User: The target is the carboxypeptidase regulatory-like domain-containing protein from a candidate division NC10 bacterium.

Target sequence: MTMRRIGYVALVGWLTVLPSGSPAQEAMDASSLRLRWDVDPPAQGLQTVCGRVFNDQQMAARRVRVRVEGLDERGEVTRRRDGDVLGQISSRSAGLFCVSMAAGAATYRVTVVSVEWVAETQSP

Starting nanobody: QVQLVESGGGLVQAGDSLRLSCAASGRTSGIYPMGWFRQALGKEREFVAVIKWSSGRTYYTDSVKGRFTISRDNAKNTVYLQMNSLKPEDTAVYYCARFVIDDDAESDVARQYVYWGQGTQVTVSS

Modelled complex:
Amino acid sequence: MTMRRIGYVALVGWLTVLPSGSPAQEAMDASSLRLRWDVDPPAQGLQTVCGRVFNDQQMAARRVRVRVEGLDERGEVTRRRDGDVLGQISSRSAGLFCVSMAAGAATYRVTVVSVEWVAETQSP
Amino acid sequence: QVQLVESGGGLVQAGDSLRLSCAASGRTSGIYPMGWFRQALGKEREFVAVIKWSSGRTYYTDSVKGRFTISRDNAKNTVYLQMNSLKPEDTAVYYCARFVIDDDAESDVARQYVYWGQGTQVTVSS
Repeated sequence: MTMRRIGYVALVGWLTVLPSGSPAQEAMDASSLRLRWDVDPPAQGLQTVCGRVFNDQQMAARRVRVRVEGLDERGEVTRRRDGDVLGQISSRSAGLFCVSMAAGAATYRVTVVSVEWVAETQSP
Repeated sequence: QVQLVESGGGLVQAGDSLRLSCAASGRTSGIYPMGWFRQALGKEREFVAVIKWSSGRTYYTDSVKGRFTISRDNAKNTVYLQMNSLKPEDTAVYYCARFVIDDDAESDVARQYVYWGQGTQVTVSS
């Protein structure tokens, strides 16, 4: 008994029809940005948290927002403030943020909560 | 209520030095970070240098490190940017900034404000 090739006309659908108006790609999220930050000693009831946001990606990052959370000794958030990285963070560069907030936290946690990725005119 | 006035910009040759000043007016307690940002034609505003009040810790963007020095005179509420070994790529409008809290916000997530000066042009010809 000879085996006959069963030919589907496979749907040679070109899967490549990209619809007009596709959403902007958000494949790179805030986890693609690295943070380093420090906290000043208290002054006048406030503490200032400043840090850098490092962009190791090929695209520029803009509209970058960080969230600074002060934690008590049990690890509970007792205060929260958002800050902006002003301007654009070019590929392979760092941006700066500074956020002042009420003093008294035992530790601080900083996360990036939003980013917009944009193409640069210059490629590596 | 708070105004930031920059001065010291101008047209210079590559290799020259300039000193920018930023005086804060109005009633302020000088516990907030201050610094300098710049915006070149056709580019977004970028961080140049920032100094924190309490610690005096300074931050510089990599392209100016070793050439620019930020300092402050707390008694005068003034921040300075000494710019040495200027290059054509340093050409930009330089803005003074002060980072403050909006204490009127009672939301769970209050936002920080930045006060900006009007800017001073620095042009470095080759």

All structures and binding effects here are computed predictions, not experimental measurements.

What does p.Ser54Glu + p.Tyr59Phe do to the nanobody?

Expert: This CDR2 pair is predicted to impair binding. Without the hydroxyl, binder residue 59 loses its hydrogen bond to target Asp38, and it also leaves target Leu96. The new Glu54 hydrogen-bonds to target Thr48 but brings negative charge close to target Asp40. Either change could be responsible, and the starting design remains the parent.

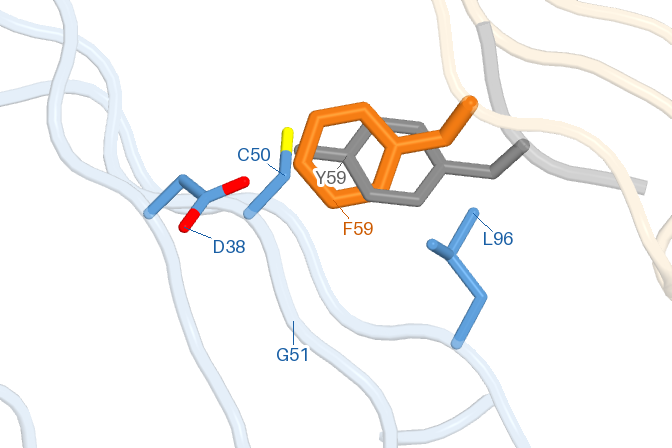
p.Tyr59Phe is shown with the old side chain gray, the new one orange, and target Asp38, Cys50 and Leu96 blue. In every panel, a dashed line is a polar contact in that particular model; the discussion ignores those that don't recur across predictions.

User: What about p.Ser29Pro + p.Ser55Tyr + p.Tyr59His?

Expert: Together they are predicted to impair binding. Replacing the serines removes hydrogen bonds to target Gln44 and Asp40. Binder His59 still bonds to target Asp38 but no longer reaches target Leu96. The nanobody also shifts, drawing its Pro33 away from target Thr48 and Cys98.

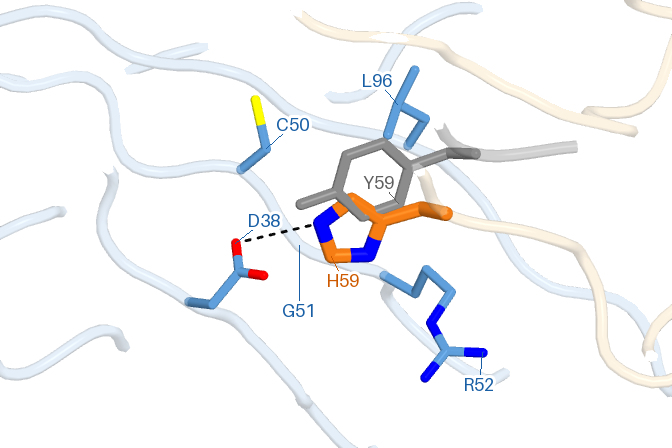
p.Tyr59His appears with target Asp38, Cys50, Arg52 and Leu96.

User: How does p.Ile101Val + p.Glu106Asp fare?

Expert: It is predicted to improve binding and becomes the parent. In CDR3, Val101 stays against target Ser100 and adds target Arg81. Binder Asp106 grazes that arginine too, whereas the glutamate had no stable partner. The shorter side chains may fit better there, though their effects cannot be separated.

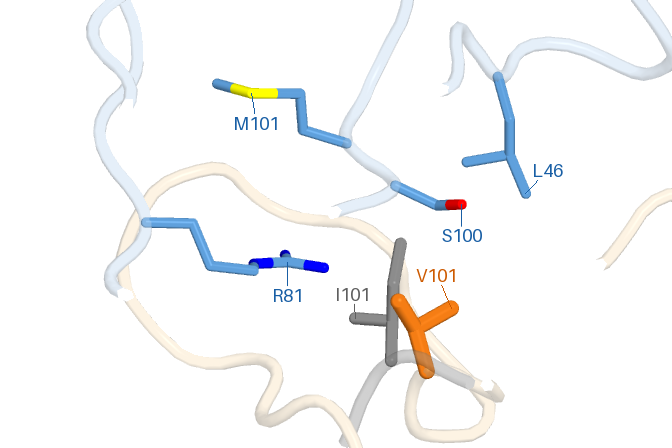
p.Ile101Val is drawn with target Leu46, Arg81, Ser100 and Met101.

User: And p.Tyr59Arg + p.Val114Ala?

Expert: This round is predicted to impair binding severely. In the parent, Tyr59 engages target Asp38, Cys50 and Leu96, while Val114 rests on target Leu86. The new complex cannot be modelled reliably, so losing those supports is only a plausible explanation.

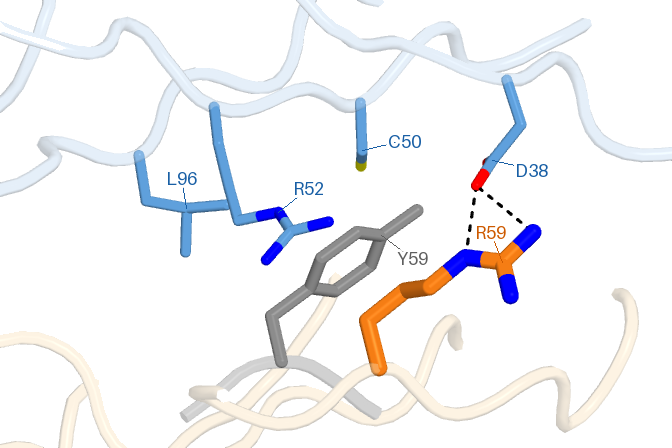
p.Tyr59Arg is shown with target Asp38, Cys50, Arg52 and Leu96.

User: What happens with p.Ser55Arg + p.Ser107Asp?

Expert: The pair is predicted to impair binding. Binder Ser55 hydrogen-bonds to target Asp40 through both backbone and side chain, whereas arginine merely brushes target Pro41. In CDR3, residue 107 keeps a faint contact with target Arg80 and loses one with target Arg81.

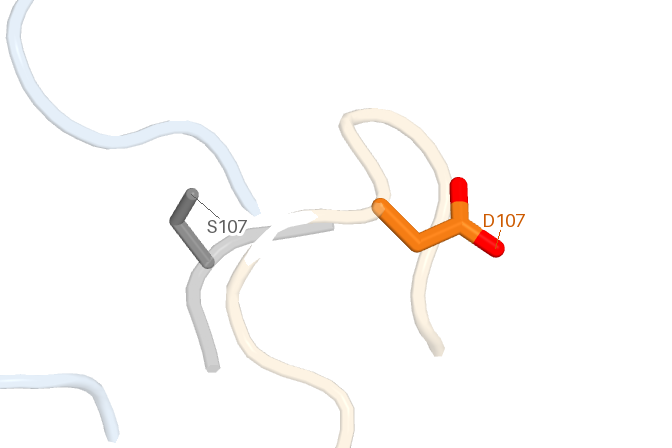
p.Ser107Asp is shown with the old binder laid onto the new pose and no target residue near enough to draw.

User: What does p.Ser54Arg do alone?

Expert: On this parent, it is predicted to impair binding. The serine skims target Asp40, Pro41 and Ala43. Arginine settles against that alanine without forming a salt bridge, and binder Tyr32 loses target Ser100, so the added bulk seems to buy little.

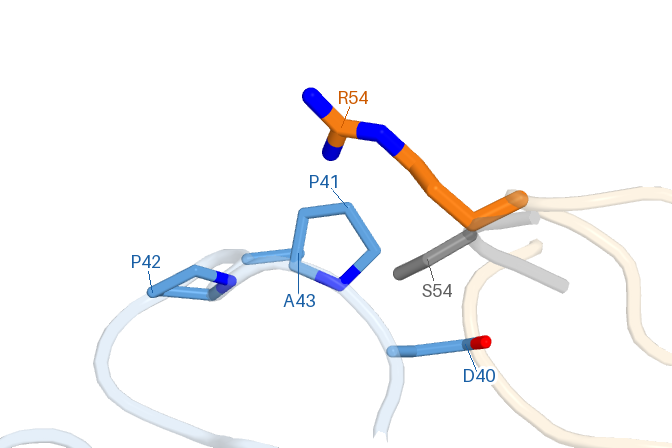
p.Ser54Arg appears beside target Asp40, Pro41, Pro42 and Ala43.

User: And p.Tyr59Pro?

Expert: Proline is predicted to impair binding greatly. The hydrogen bond to target Asp38 and the packing against target Cys50 and Leu96 all disappear. This single change points to Tyr59 as an anchor, although proline may also disturb the binder's backbone.

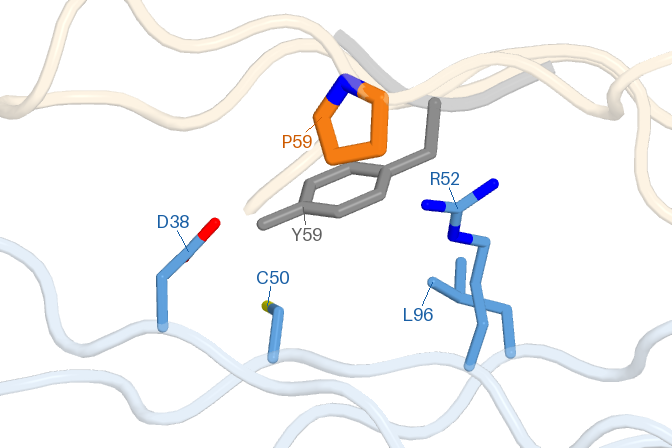
p.Tyr59Pro is drawn with target Asp38, Cys50, Arg52 and Leu96.

User: How about p.Tyr59Lys + p.Ser107Arg?

Expert: These are predicted to impair binding sharply. No trustworthy arrangement of the complex emerges, leaving the new contacts unknown. Binder Ser107 only grazes target Arg80 and Arg81 in the parent, so the likelier cost is trading the tyrosine's ring and hydroxyl for a flexible, charged chain.

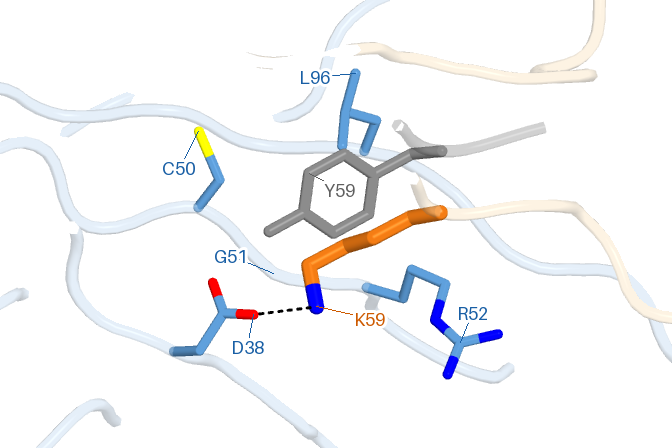
p.Tyr59Lys appears with target Asp38, Cys50, Arg52 and Leu96.

User: What comes of p.Phe99Trp?

Expert: Tryptophan is predicted to improve binding, and it carries forward. The parent's Phe99, in CDR3, lies against target Cys98, while the larger indole also reaches target Leu86 and Leu96. It probably covers this hydrophobic patch more fully. Binder Ile31 gains a contact with target Ala43 as well.

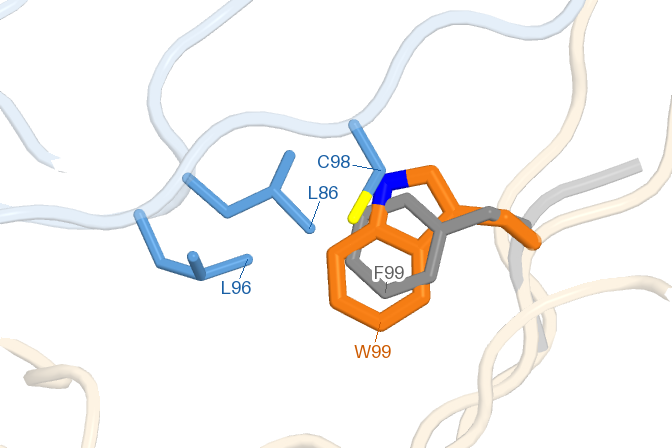
p.Phe99Trp is shown with target Leu86, Leu96 and Cys98.

User: And p.Pro33Val + p.Ser54Arg + p.Val101Ile?

Expert: The combination is predicted to improve binding, making it the new parent. The restored Ile101 spans target Cys98, Val99 and Ser100, where valine met only the serine. Framework Glu46 picks up target Gln88 and a hydrogen bond to target Ser90.

In CDR1, Val33 only brushes target Cys98, whereas proline sat against it and target Thr48. Binder Arg54, unfavorable alone earlier, has no lasting contact. No single change can take the credit.

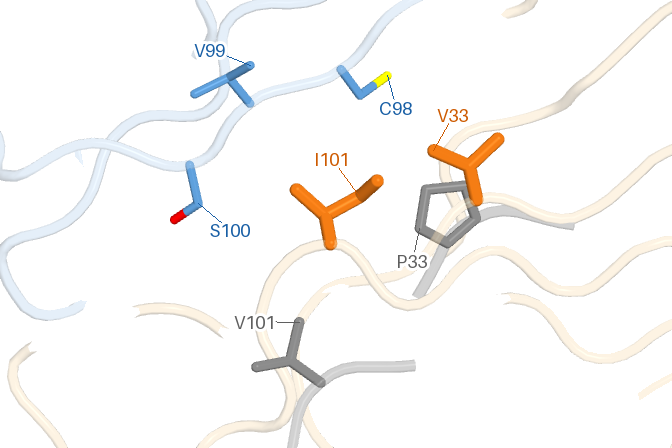
p.Val101Ile + p.Pro33Val is shown with target Cys98, Val99 and Ser100, the old binder laid onto the new pose.

User: What does p.Met34Glu do?

Expert: It is predicted to impair binding. Neither side chain steadily touches the target, so direct contacts do not explain this. This CDR1 position usually faces the nanobody's core, where a charge could be disruptive. Elsewhere, binder Glu46 loses packing against target Gln88 and Ser90.

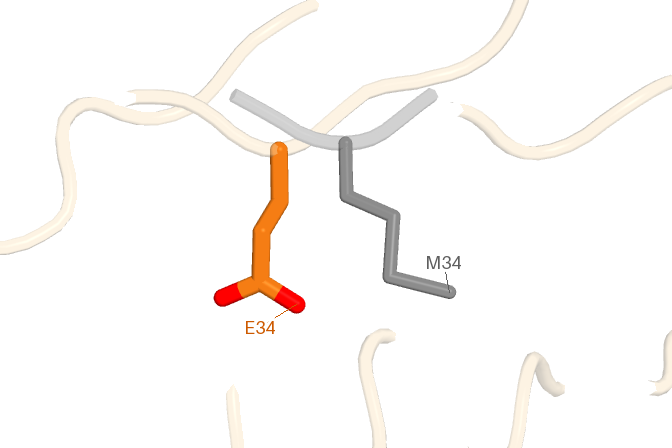
p.Met34Glu is shown with no target residue close enough to draw.

User: How does p.Lys52Arg + p.Tyr59Ala + p.Val114Arg turn out?

Expert: The trio is predicted to impair binding heavily. Binder Arg52 keeps the salt bridge to target Asp40 and adds one to target Asp38, and binder Arg114 still meets target Leu86. But Ala59 loses all of the tyrosine's contacts, and the framework gives up hydrogen bonds to target Gln88 and Ser90. Extra charge pairing apparently cannot compensate.

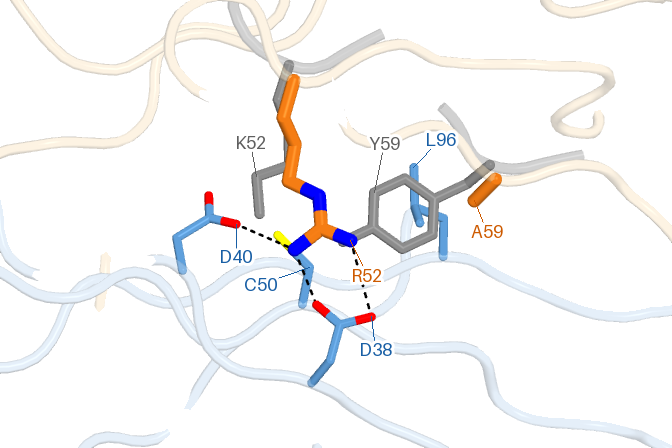
p.Lys52Arg + p.Tyr59Ala appears with target Asp38, Asp40, Cys50 and Leu96.

User: What about p.Val50Ile + p.Ile101Lys?

Expert: They are predicted to impair binding severely. Binder Ile50 keeps target Leu96 and adds target Cys50, but Lys101 abandons the target's Cys98 to Ser100 strand and sits near target Arg81. Lost packing and charge repulsion may explain why the nanobody shifts, breaking framework bonds to target Gln88 and Ser90.

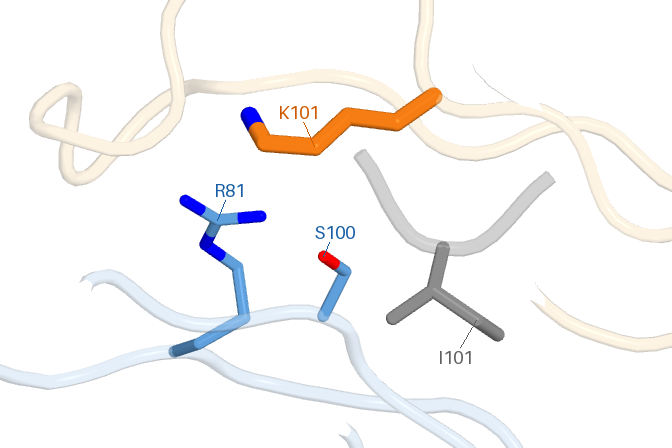
p.Ile101Lys is drawn with target Arg81 and Ser100, the old binder laid onto the new pose.

User: And p.Ile31Met + p.Ile101Tyr + p.Asp102Asn?

Expert: This set is predicted to impair binding. Binder Met31 firms up a light contact with target Leu46, and Tyr101 keeps isoleucine's partners while bonding to the backbone of target Cys98. However, binder Asn102 loses the aspartate's hydrogen bond to target Ser100, and framework packing thins, which may outweigh those gains.

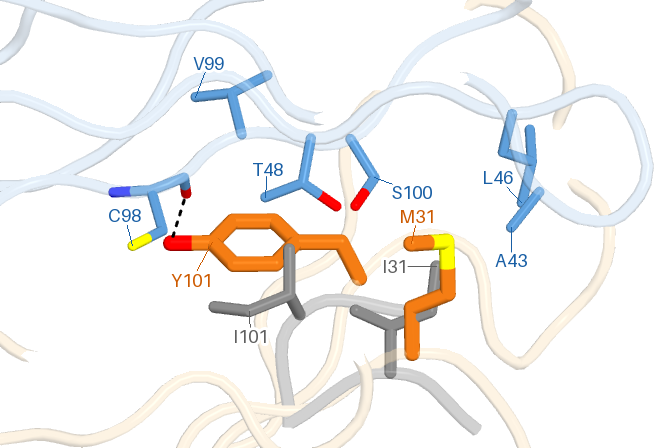
p.Ile101Tyr + p.Ile31Met is shown with target Leu46, Cys98, Val99 and Ser100.

User: What follows from p.Ser29Asp + p.Ser55Asp + p.Trp99Phe?

Expert: Binding is predicted to stay about the same, and the parent is kept. Binder residue 29 has no steady partner either way. Phe99 keeps target Leu96 but loses target Leu86 and Phe97, and binder Asp55 approaches the like-charged target Asp40. A new salt bridge from binder Arg57 to that target aspartate may offset these costs.

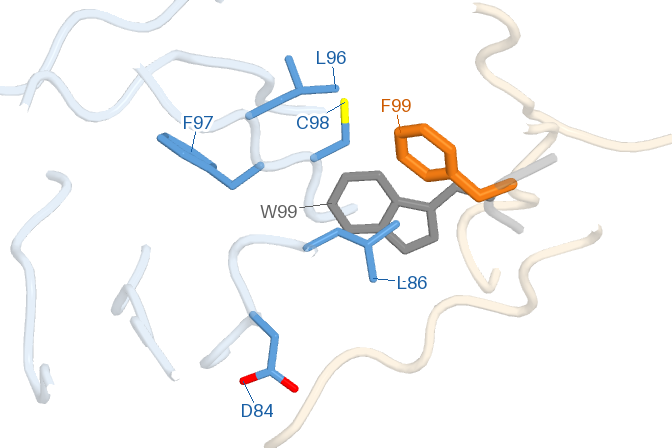
p.Trp99Phe appears with target Leu86, Leu96, Phe97 and Cys98.

User: How does p.Ile31Pro fare?

Expert: The change is predicted to impair binding. This CDR1 isoleucine lightly touches target Leu46, Thr48 and Ser100, and proline holds none of them. Binder Glu46 and Phe47 lose packing too, perhaps because a stiffer loop alters how the nanobody sits.

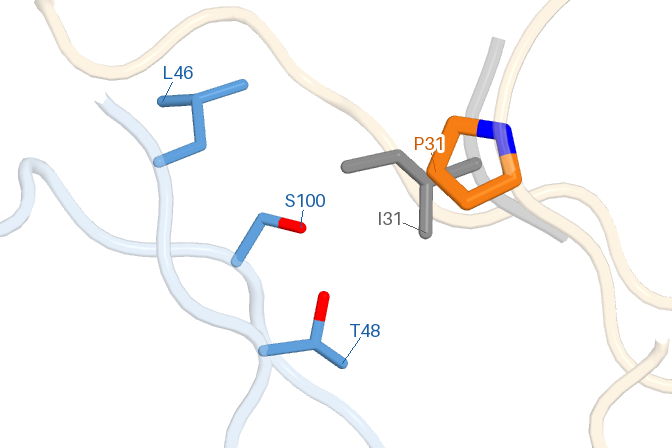
p.Ile31Pro is drawn with target Leu46, Thr48 and Ser100.

User: And p.Lys52Tyr + p.Ala110Asn + p.Val114Ile?

Expert: This round is predicted to impair binding greatly. Binder Tyr52 lies against target Asp40, Thr48 and Cys50 but cannot form lysine's salt bridge. In CDR3, Asn110 presses on target Arg81 and bonds to target Ser100, while Ile114 retains target Leu86. The missing charge pair and lost framework bonds to target Gln88 and Ser90 are plausible causes.

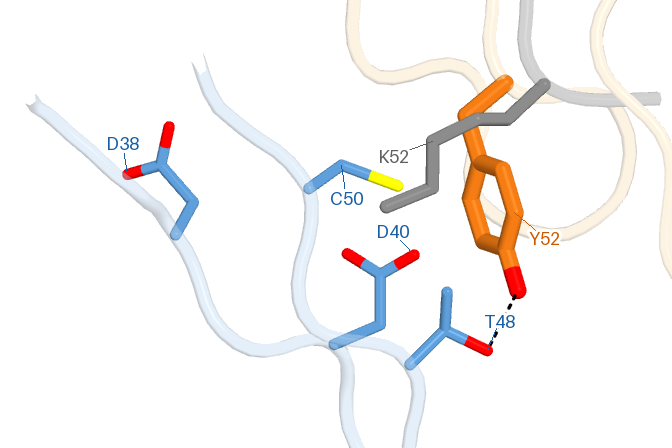
p.Lys52Tyr is shown with target Asp38, Asp40, Thr48 and Cys50.

User: Which design is best overall, and what does this target want?

Expert: The best carries p.Pro33Val + p.Ser54Arg + p.Phe99Trp + p.Glu106Asp. Together these are predicted to improve binding greatly over the start, with a confidently modelled interface.

Final nanobody: QVQLVESGGGLVQAGDSLRLSCAASGRTSGIYVMGWFRQALGKEREFVAVIKWRSGRTYYTDSVKGRFTISRDNAKNTVYLQMNSLKPEDTAVYYCARWVIDDDADSDVARQYVYWGQGTQVTVSS

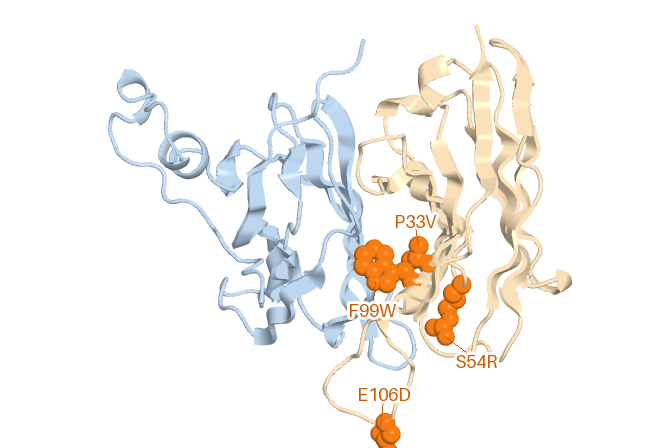
The final complex shows the target in pale blue, the binder in pale orange, and side chains differing from the start as orange spheres.

The predictions favor hydrophobic cover for target Leu86 and the Leu96 to Ser100 strand, supplied by binder Phe37, Phe47, Val50, Trp99, Ile101 and Val114. Position 99 suits an aromatic ring, with tryptophan ahead when compared alone, and 101 suits a branched nonpolar side chain.

At target Asp38 and Asp40, they favor positive charges at binder positions 52 and 57, plus Tyr59, which both packs and hydrogen-bonds. Binder Arg45 and Glu46 hold the target's Gln88 to Ser90 loop, binder Asp62 pairs with target Arg52, and binder Asp102 bonds to target Ser100.

Within the binder, the predictions argue against replacing Tyr59, or placing proline at 31 or glutamate at 34. Lysine at 101 and losing the charge at 52 also look unfavorable, though that evidence comes only from combined changes.